User: Which surface of the bacterial UPF0102 protein FN1370 does this 92-residue minibinder cover?

Target: MNTREIGNEYEDKSVEILVKEDYKILERNYQNKFGEIDIIAEKNKEIIFIEVKYRKTNKFGYGYEAVDRRKIMKILKLANYYIQSKKYQDYKIRFDCMSYLGDELDWIKNIVWGDEVGF

Starting binder: MELSEEDKKILLEKKDKVFEFSEKIGKILYESEDLDEFLKRMRELRKDPDFREILRAIFGEEAEGPEPIAIPVVRKFSGKAGAEYIIKKAEQ

Predicted starting complex, target first:
Amino acid sequence: MNTREIGNEYEDKSVEILVKEDYKILERNYQNKFGEIDIIAEKNKEIIFIEVKYRKTNKFGYGYEAVDRRKIMKILKLANYYIQSKKYQDYKIRFDCMSYLGDELDWIKNIVWGDEVGF
Amino acid sequence: MELSEEDKKILLEKKDKVFEFSEKIGKILYESEDLDEFLKRMRELRKDPDFREILRAIFGEEAEGPEPIAIPVVRKFSGKAGAEYIIKKAEQ
Repeated sequence: MNTREIGNEYEDKSVEILVKEDYKILERNYQNKFGEIDIIAEKNKEIIFIEVKYRKTNKFGYGYEAVDRRKIMKILKLANYYIQSKKYQDYKIRFDCMSYLGDELDWIKNIVWGDEVGF
Repeated sequence: MELSEEDKKILLEKKDKVFEFSEKIGKILYESEDLDEFLKRMRELRKDPDFREILRAIFGEEAEGPEPIAIPVVRKFSGKAGAEYIIKKAEQ
């Protein structure tokens, strides 16, 4: 499988997990002028913006998870645009990463620090 | 969002300011290149007494903190749609 086909497989797997957890899938591969996000889902008036990552091996351990502050701004702009265009101002929002190392999922919830980042 | 009658009165009396600030928040959000720039510009905006009064009306005591409300502020109070949402709630 090429890289795109592998990414699609993990996105499909992530959607299956989300649906099993009673999430409603709002968007897949959503793009706007600020960027892109793999999955947007909703449960209990909380909208979750999800990145899906895949790695075959963990050559360096767990030091990878420092959040890129510029990527945060792109995701925040994308999310705000989506929220405003859909009139979801009453919803809570959350940013997650569903990170796969081989067959192992690490579902990292709330990757944007709340009060510590001034959110 | 639940507003006291006093808070509704403040927001409706300052409706033009609500729209002005919501536009500024939108500009700050979309113009900022990174989170540090965004937070700096939001801190400068919070120096405006009218902005602080409106934030207090919308968010209550949570507005007393210097920076912790940036995501809620962006979510509820950015752009024309945000201002319209706030005013709609105040008119209820």

Reply: It covers a helical face of the target running from R69 to Q84, the loop bearing Q89 and D90, and the strand around I93, with F34 and the C-terminal tail at the edges. Every structure and binding outcome discussed here is computed, not measured.

User: Tell me if the substitutions Y30F, V74S and R75F compromise binding.

Reply: They don't; they are predicted to strengthen it, and this becomes the working design. Binder R75 lies against target Y91 and I93, whereas F75 nestles among target L76, A79, N80, I83 and I93, keeping the backbone hydrogen bond to Q84. An aromatic ring plausibly suits this largely nonpolar pocket better than a charge does. Binder F30 gives up a hydrogen bond to target N80, while S74 gains a backbone one. This step alone cannot divide the credit.

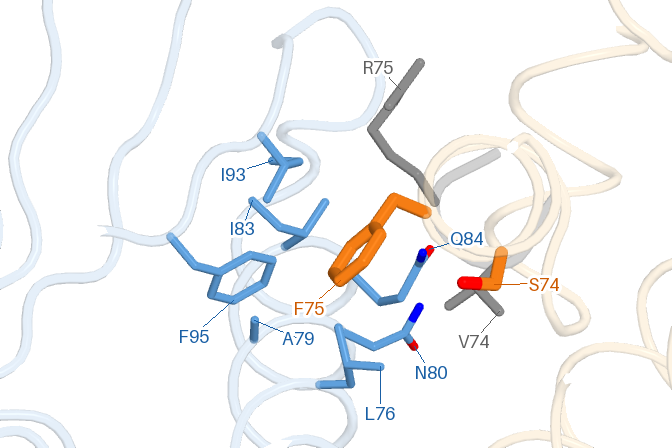
R75F and V74S, with old side chains gray and new ones orange, beside target residues in blue, including L76, N80, I83 and I93. In every panel, a dashed line is a polar contact in that particular model; the description keeps to bonds found in a majority of the models.

User: Claim: the variant with F75Y and G82Q binds about as well as the working design. True or false?

Reply: False; it is predicted to bind worse and is dropped. Binder Y75 hydrogen-bonds to the backbone of target L76 and reaches F95, but loses I83 and the bond to Q84. Binder Q82 settles against target Q89. The pocket may accommodate a hydroxyl poorly, though either substitution could be responsible.

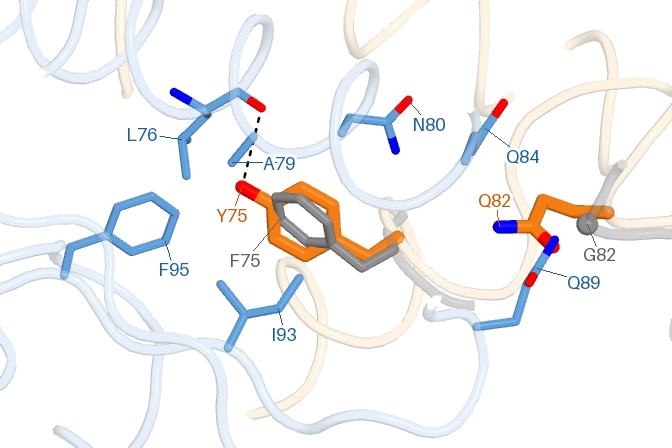
F75Y and G82Q with target L76, Q84, Q89 and F95.

User: Does F30Y with R46Q impair binding?

Reply: No; predicted binding is left intact, and the working design stays. Either ring at binder position 30 touches target F34 and keeps the backbone bond to K77, while Q46 loses the arginine's contact with target F119. Restoring tyrosine appears harmless, which suggests the earlier gain comes from position 74, 75 or both.

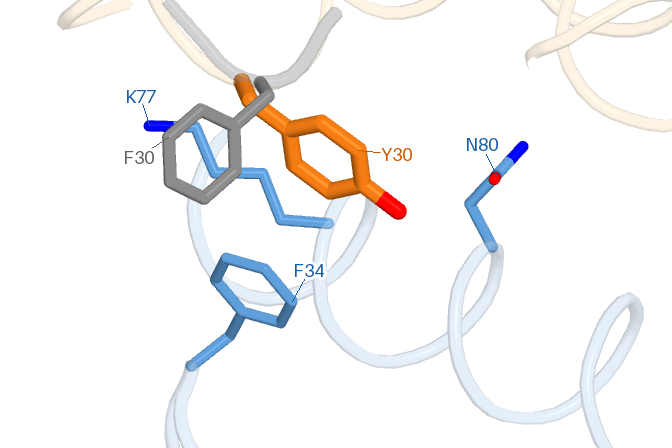
F30Y with target F34, K77 and N80.

User: Assess whether R46M with P68N is likely to gain or lose affinity.

Reply: Likely neither; modelled affinity holds, and the pair is not kept. Binder M46 lets go of target F119, and position 68 trades proline's contact with target V117 for a faint one with F119. These tail contacts seem to contribute little.

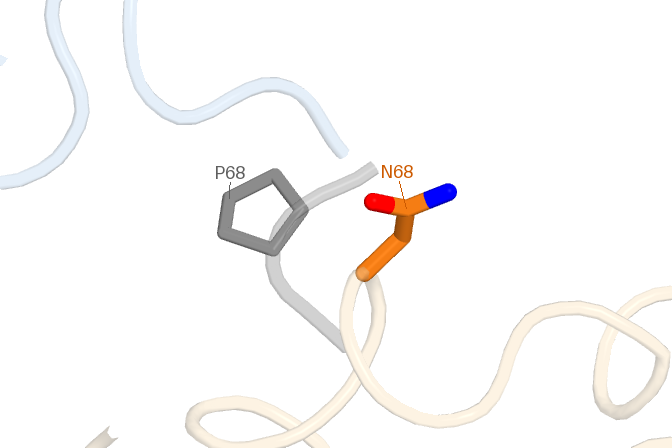
P68N, with the old binder overlaid on the new pose.

User: Tell me if L29I with P68D compromises binding.

Reply: It doesn't; predicted binding strengthens, and both join the working design. Binder L29 touches target M73 and N80, while I29 touches K77 and N80. Binder D68 rests against target F119 in place of V117. Isoleucine, branched nearer the backbone, may fit the target helix better, but neither substitution is tested alone.

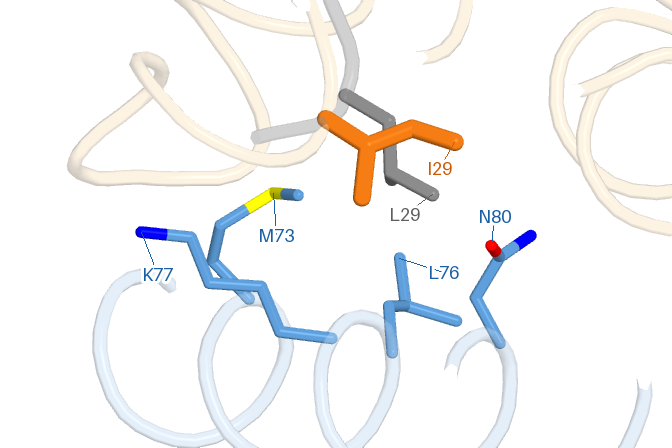
L29I with target M73, L76, K77 and N80.

User: Claim: adding P66G, P72F and F75Q leaves binding about equal. True or false?

Reply: False; computed binding is worse, so none is kept. Binder Q75 retains target N80, Q84 and I93 but loses the ring's contacts with L76, A79, I83 and F95. A polar amide probably leaves the pocket underfilled. Binder F72 also meets target W113 more loosely than proline does, and G66 only grazes target F119, so the cause may be shared.

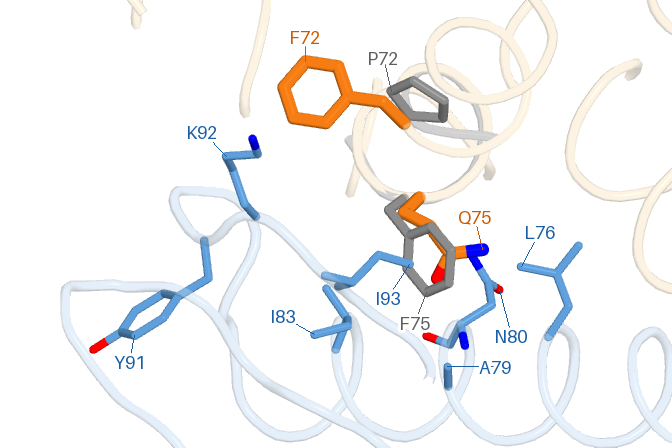
F75Q and P72F with target L76, A79, N80, I83 and I93.

User: Do K24E and K40E impair binding?

Reply: No; binding is predicted to stay intact, and the working design is unchanged. Neither binder position holds a lasting contact with the target before or after, which may be why two charge reversals matter so little.

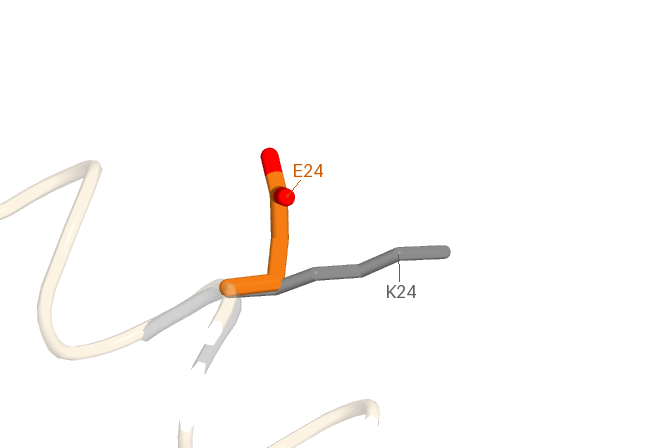
K24E, with no target residue near enough to draw.

User: Is K27D with P66G likely to gain or lose affinity?

Reply: Neither; affinity is expected to hold, and the pair is set aside. Binder position 27 stays clear of the target, and G66 brushes target F119. Elsewhere, binder F30 gains packing on target K77, N80 and Y81 while binder F75 loses its backbone bond to Q84, with no evident net effect.

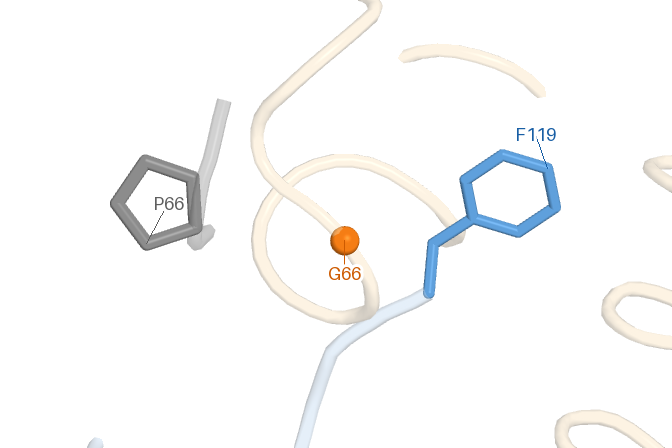
P66G near target F119, with the old binder overlaid on the new pose.

User: Tell me if E33A with A81H compromises binding.

Reply: Yes, predicted binding is severely compromised, and both are discarded. Binder position 33 skims target R70 and M73 either way, while H81 loses alanine's slight contact with target Q84 and Q89. The binder shifts, parting its I71 from target L76 and its F75 from I83, and breaking its S74 backbone bond to N80. A bulkier residue at 81 may disturb the seating, though that is an inference.

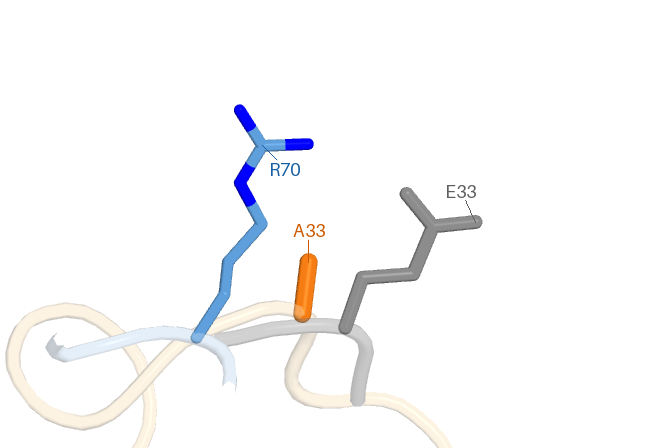
E33A with target R70.

User: Claim: the variant with D36P and L39D and the working design bind about equally. True or false?

Reply: False; the variant is predicted to bind far worse and is dropped. Binder P36 loses aspartate's salt bridge to target R69, and D39 loses leucine's light touch on target V117. Proline, lacking a backbone amide hydrogen, may also disrupt the binder's second helix, so the salt bridge need not be the whole explanation.

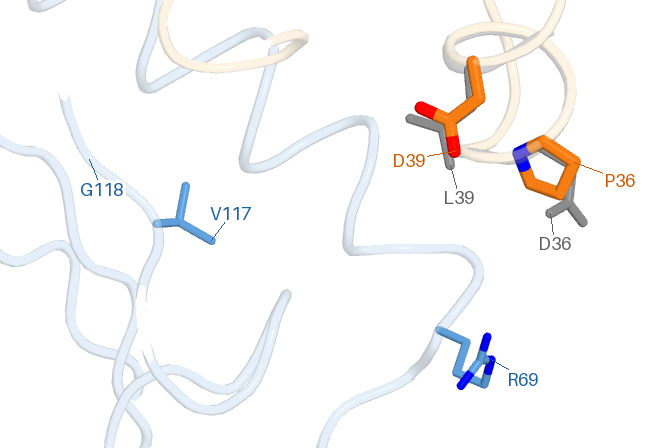
L39D and D36P with target R69, V117 and G118.

User: Does S78L with A81E impair binding?

Reply: Yes, modelled binding is greatly impaired, and the working design stands. Binder L78 lies against target N80 and Q84 but cannot make serine's hydrogen bond to N80. Binder E81 gains a hydrogen bond to target Q84, yet binder I29 and S74 lose their contacts with N80. Larger side chains here probably keep the binder from sitting close to the target helix.

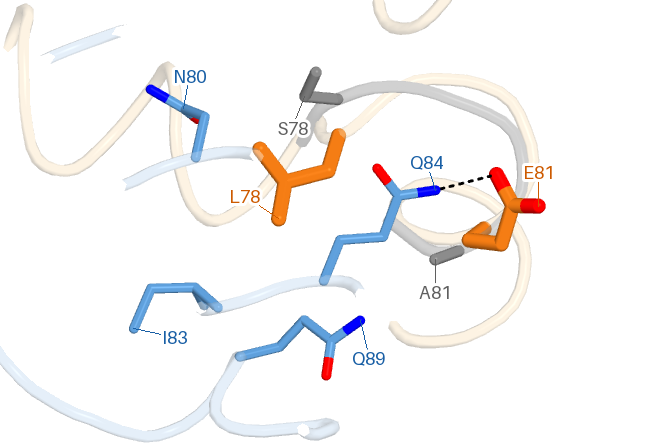
S78L and A81E with target N80, I83, Q84 and Q89.

User: Assess whether D36Y, F75W and Y85N together gain or lose affinity.

Reply: They are predicted to lose a great deal, so none is kept. Binder Y36 touches target R69 and bonds to the G118 backbone, but forfeits the salt bridge. Binder W75 loses target I83, F95 and the Q84 bond, perhaps because it is too large to seat fully. Binder N85 keeps a hydrogen bond to target D90 without the ring's packing on Q89 and D90. Any of these could contribute.

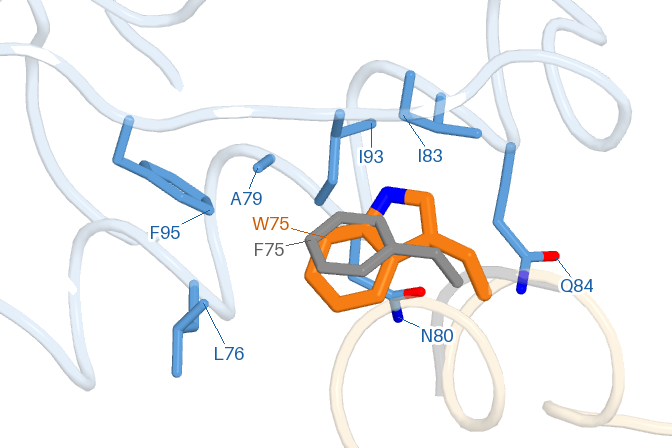
F75W with target L76, A79, I83, I93 and F95.

User: Tell me if F38Y with F75H compromises binding.

Reply: Yes, computed binding is compromised, and the pair is dropped. Binder Y38 keeps target M73 and adds L76, but H75 retains only target I83 and I93 from the pocket. The smaller, more polar ring seems a poorer filler than phenylalanine.

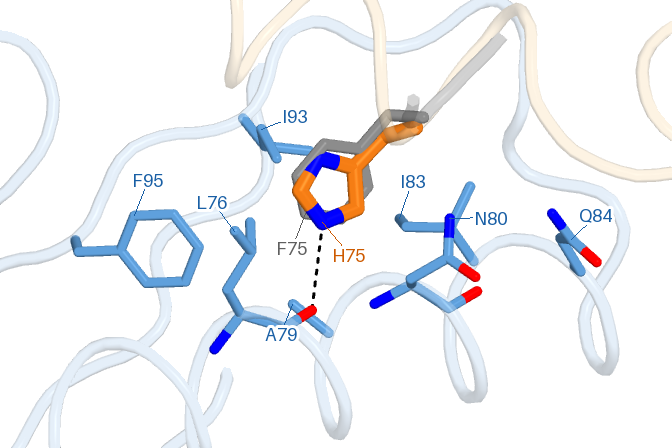
F75H with target L76, A79, I83, I93 and F95.

User: Claim: G82N with Y85V leaves binding about equal. True or false?

Reply: False; predicted binding is far worse, and neither is kept. Binder V85 loses both the packing on target Q89 and D90 and the hydrogen bond to D90, while N82 only grazes Q89. Losing the ring is a plausible cause, although replacing the compact glycine may also cost something.

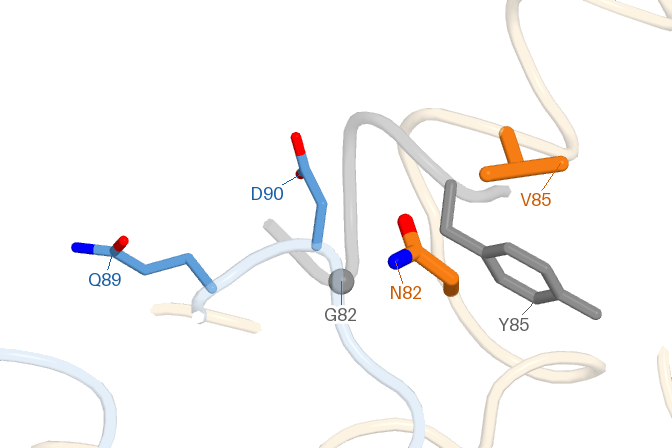
Y85V and G82N with target Q89 and D90, the old binder overlaid on the new pose.

User: Do F19Y, R43K and P66G impair binding?

Reply: No; binding is predicted to remain intact, and none is carried forward. Binder K43 loses arginine's glancing contact with target G118, and binder positions 19 and 66 hold no lasting contact in either form. The substitutions probably lie too far from the core of the interface to matter.

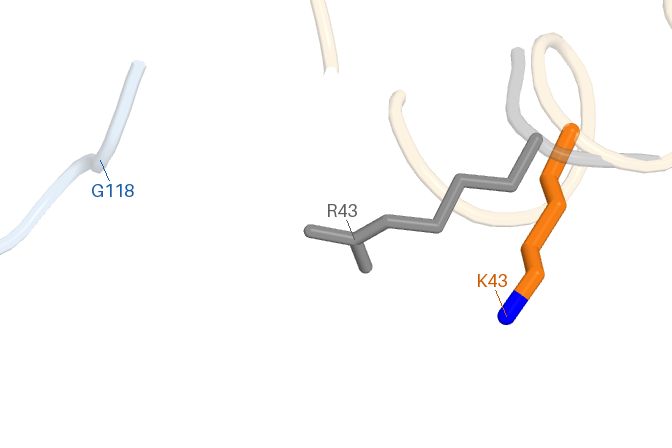
R43K with target G118.

User: Assess whether the variant with F38Y, D68K and Y85F is likely to gain or lose affinity.

Reply: Likely neither; predicted affinity holds, and the working design stays. Binder F85 loses the hydrogen bond to target D90 but still covers Q89 and D90, suggesting that the ring matters more than its hydroxyl. Binder K68 leaves target F119 for faint contacts with W113 and G114, so an acid there seems dispensable. Binder Y38 again adds target L76, and its apparent tolerance points to F75H as the liability in their shared step.

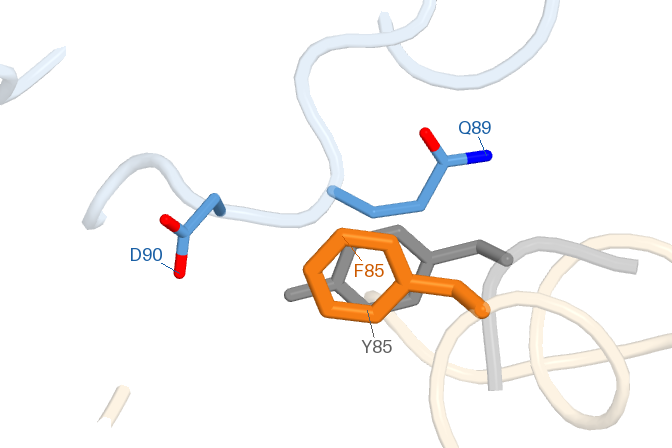
Y85F with target Q89 and D90.

User: Tell me if K40E with F77M compromises binding.

Reply: It doesn't; it is predicted to strengthen binding, and both enter the working design. Neither position keeps a contact with the target, before or after. Binder S78 gains contact with target Q84 and binder I71 leaves target F119, which does not clearly explain the gain. K40E appears neutral alongside K24E, so F77M is the likelier contributor.

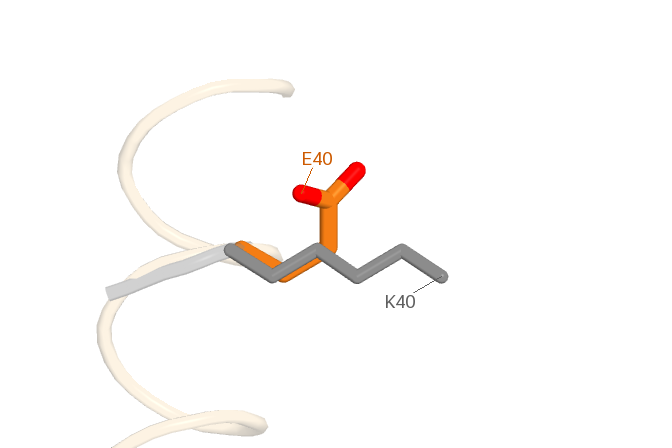
K40E, with no target residue near enough to draw.

User: Which design comes out best overall?

Reply: The latest working design, predicted to bind far better than the start and with a confidently modelled interface. It carries L29I, Y30F, K40E, P68D, V74S, R75F and F77M.

Final binder: MELSEEDKKILLEKKDKVFEFSEKIGKIIFESEDLDEFLERMRELRKDPDFREILRAIFGEEAEGPEDIAIPVSFKMSGKAGAEYIIKKAEQ

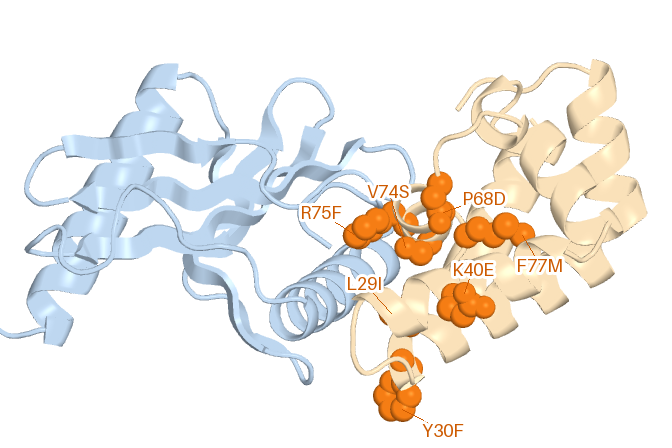
The whole final complex, with the target pale blue, the binder pale orange and side chains that differ from the start as orange spheres.

User: What does this target want from a binder?

Reply: The predictions favor phenylalanine at binder position 75, filling the pocket lined by target L76, A79, I83, I93 and F95. Around target N80 and Q84, they favor binder I29 and small residues: serines at 74 and 78, and alanine at 81. At the flanks, they favor an aromatic ring at binder position 85 against target Q89 and D90, and aspartate at 36 paired with target R69.

They disfavor variants with tyrosine, tryptophan, histidine or glutamine at binder position 75, added bulk at 78 and 81, no ring at 85, or no salt bridge from 36. Binder positions 43, 46 and 68, near the target's tail, appear tolerant of change. Because every step combines substitutions, each single-position preference remains an inference.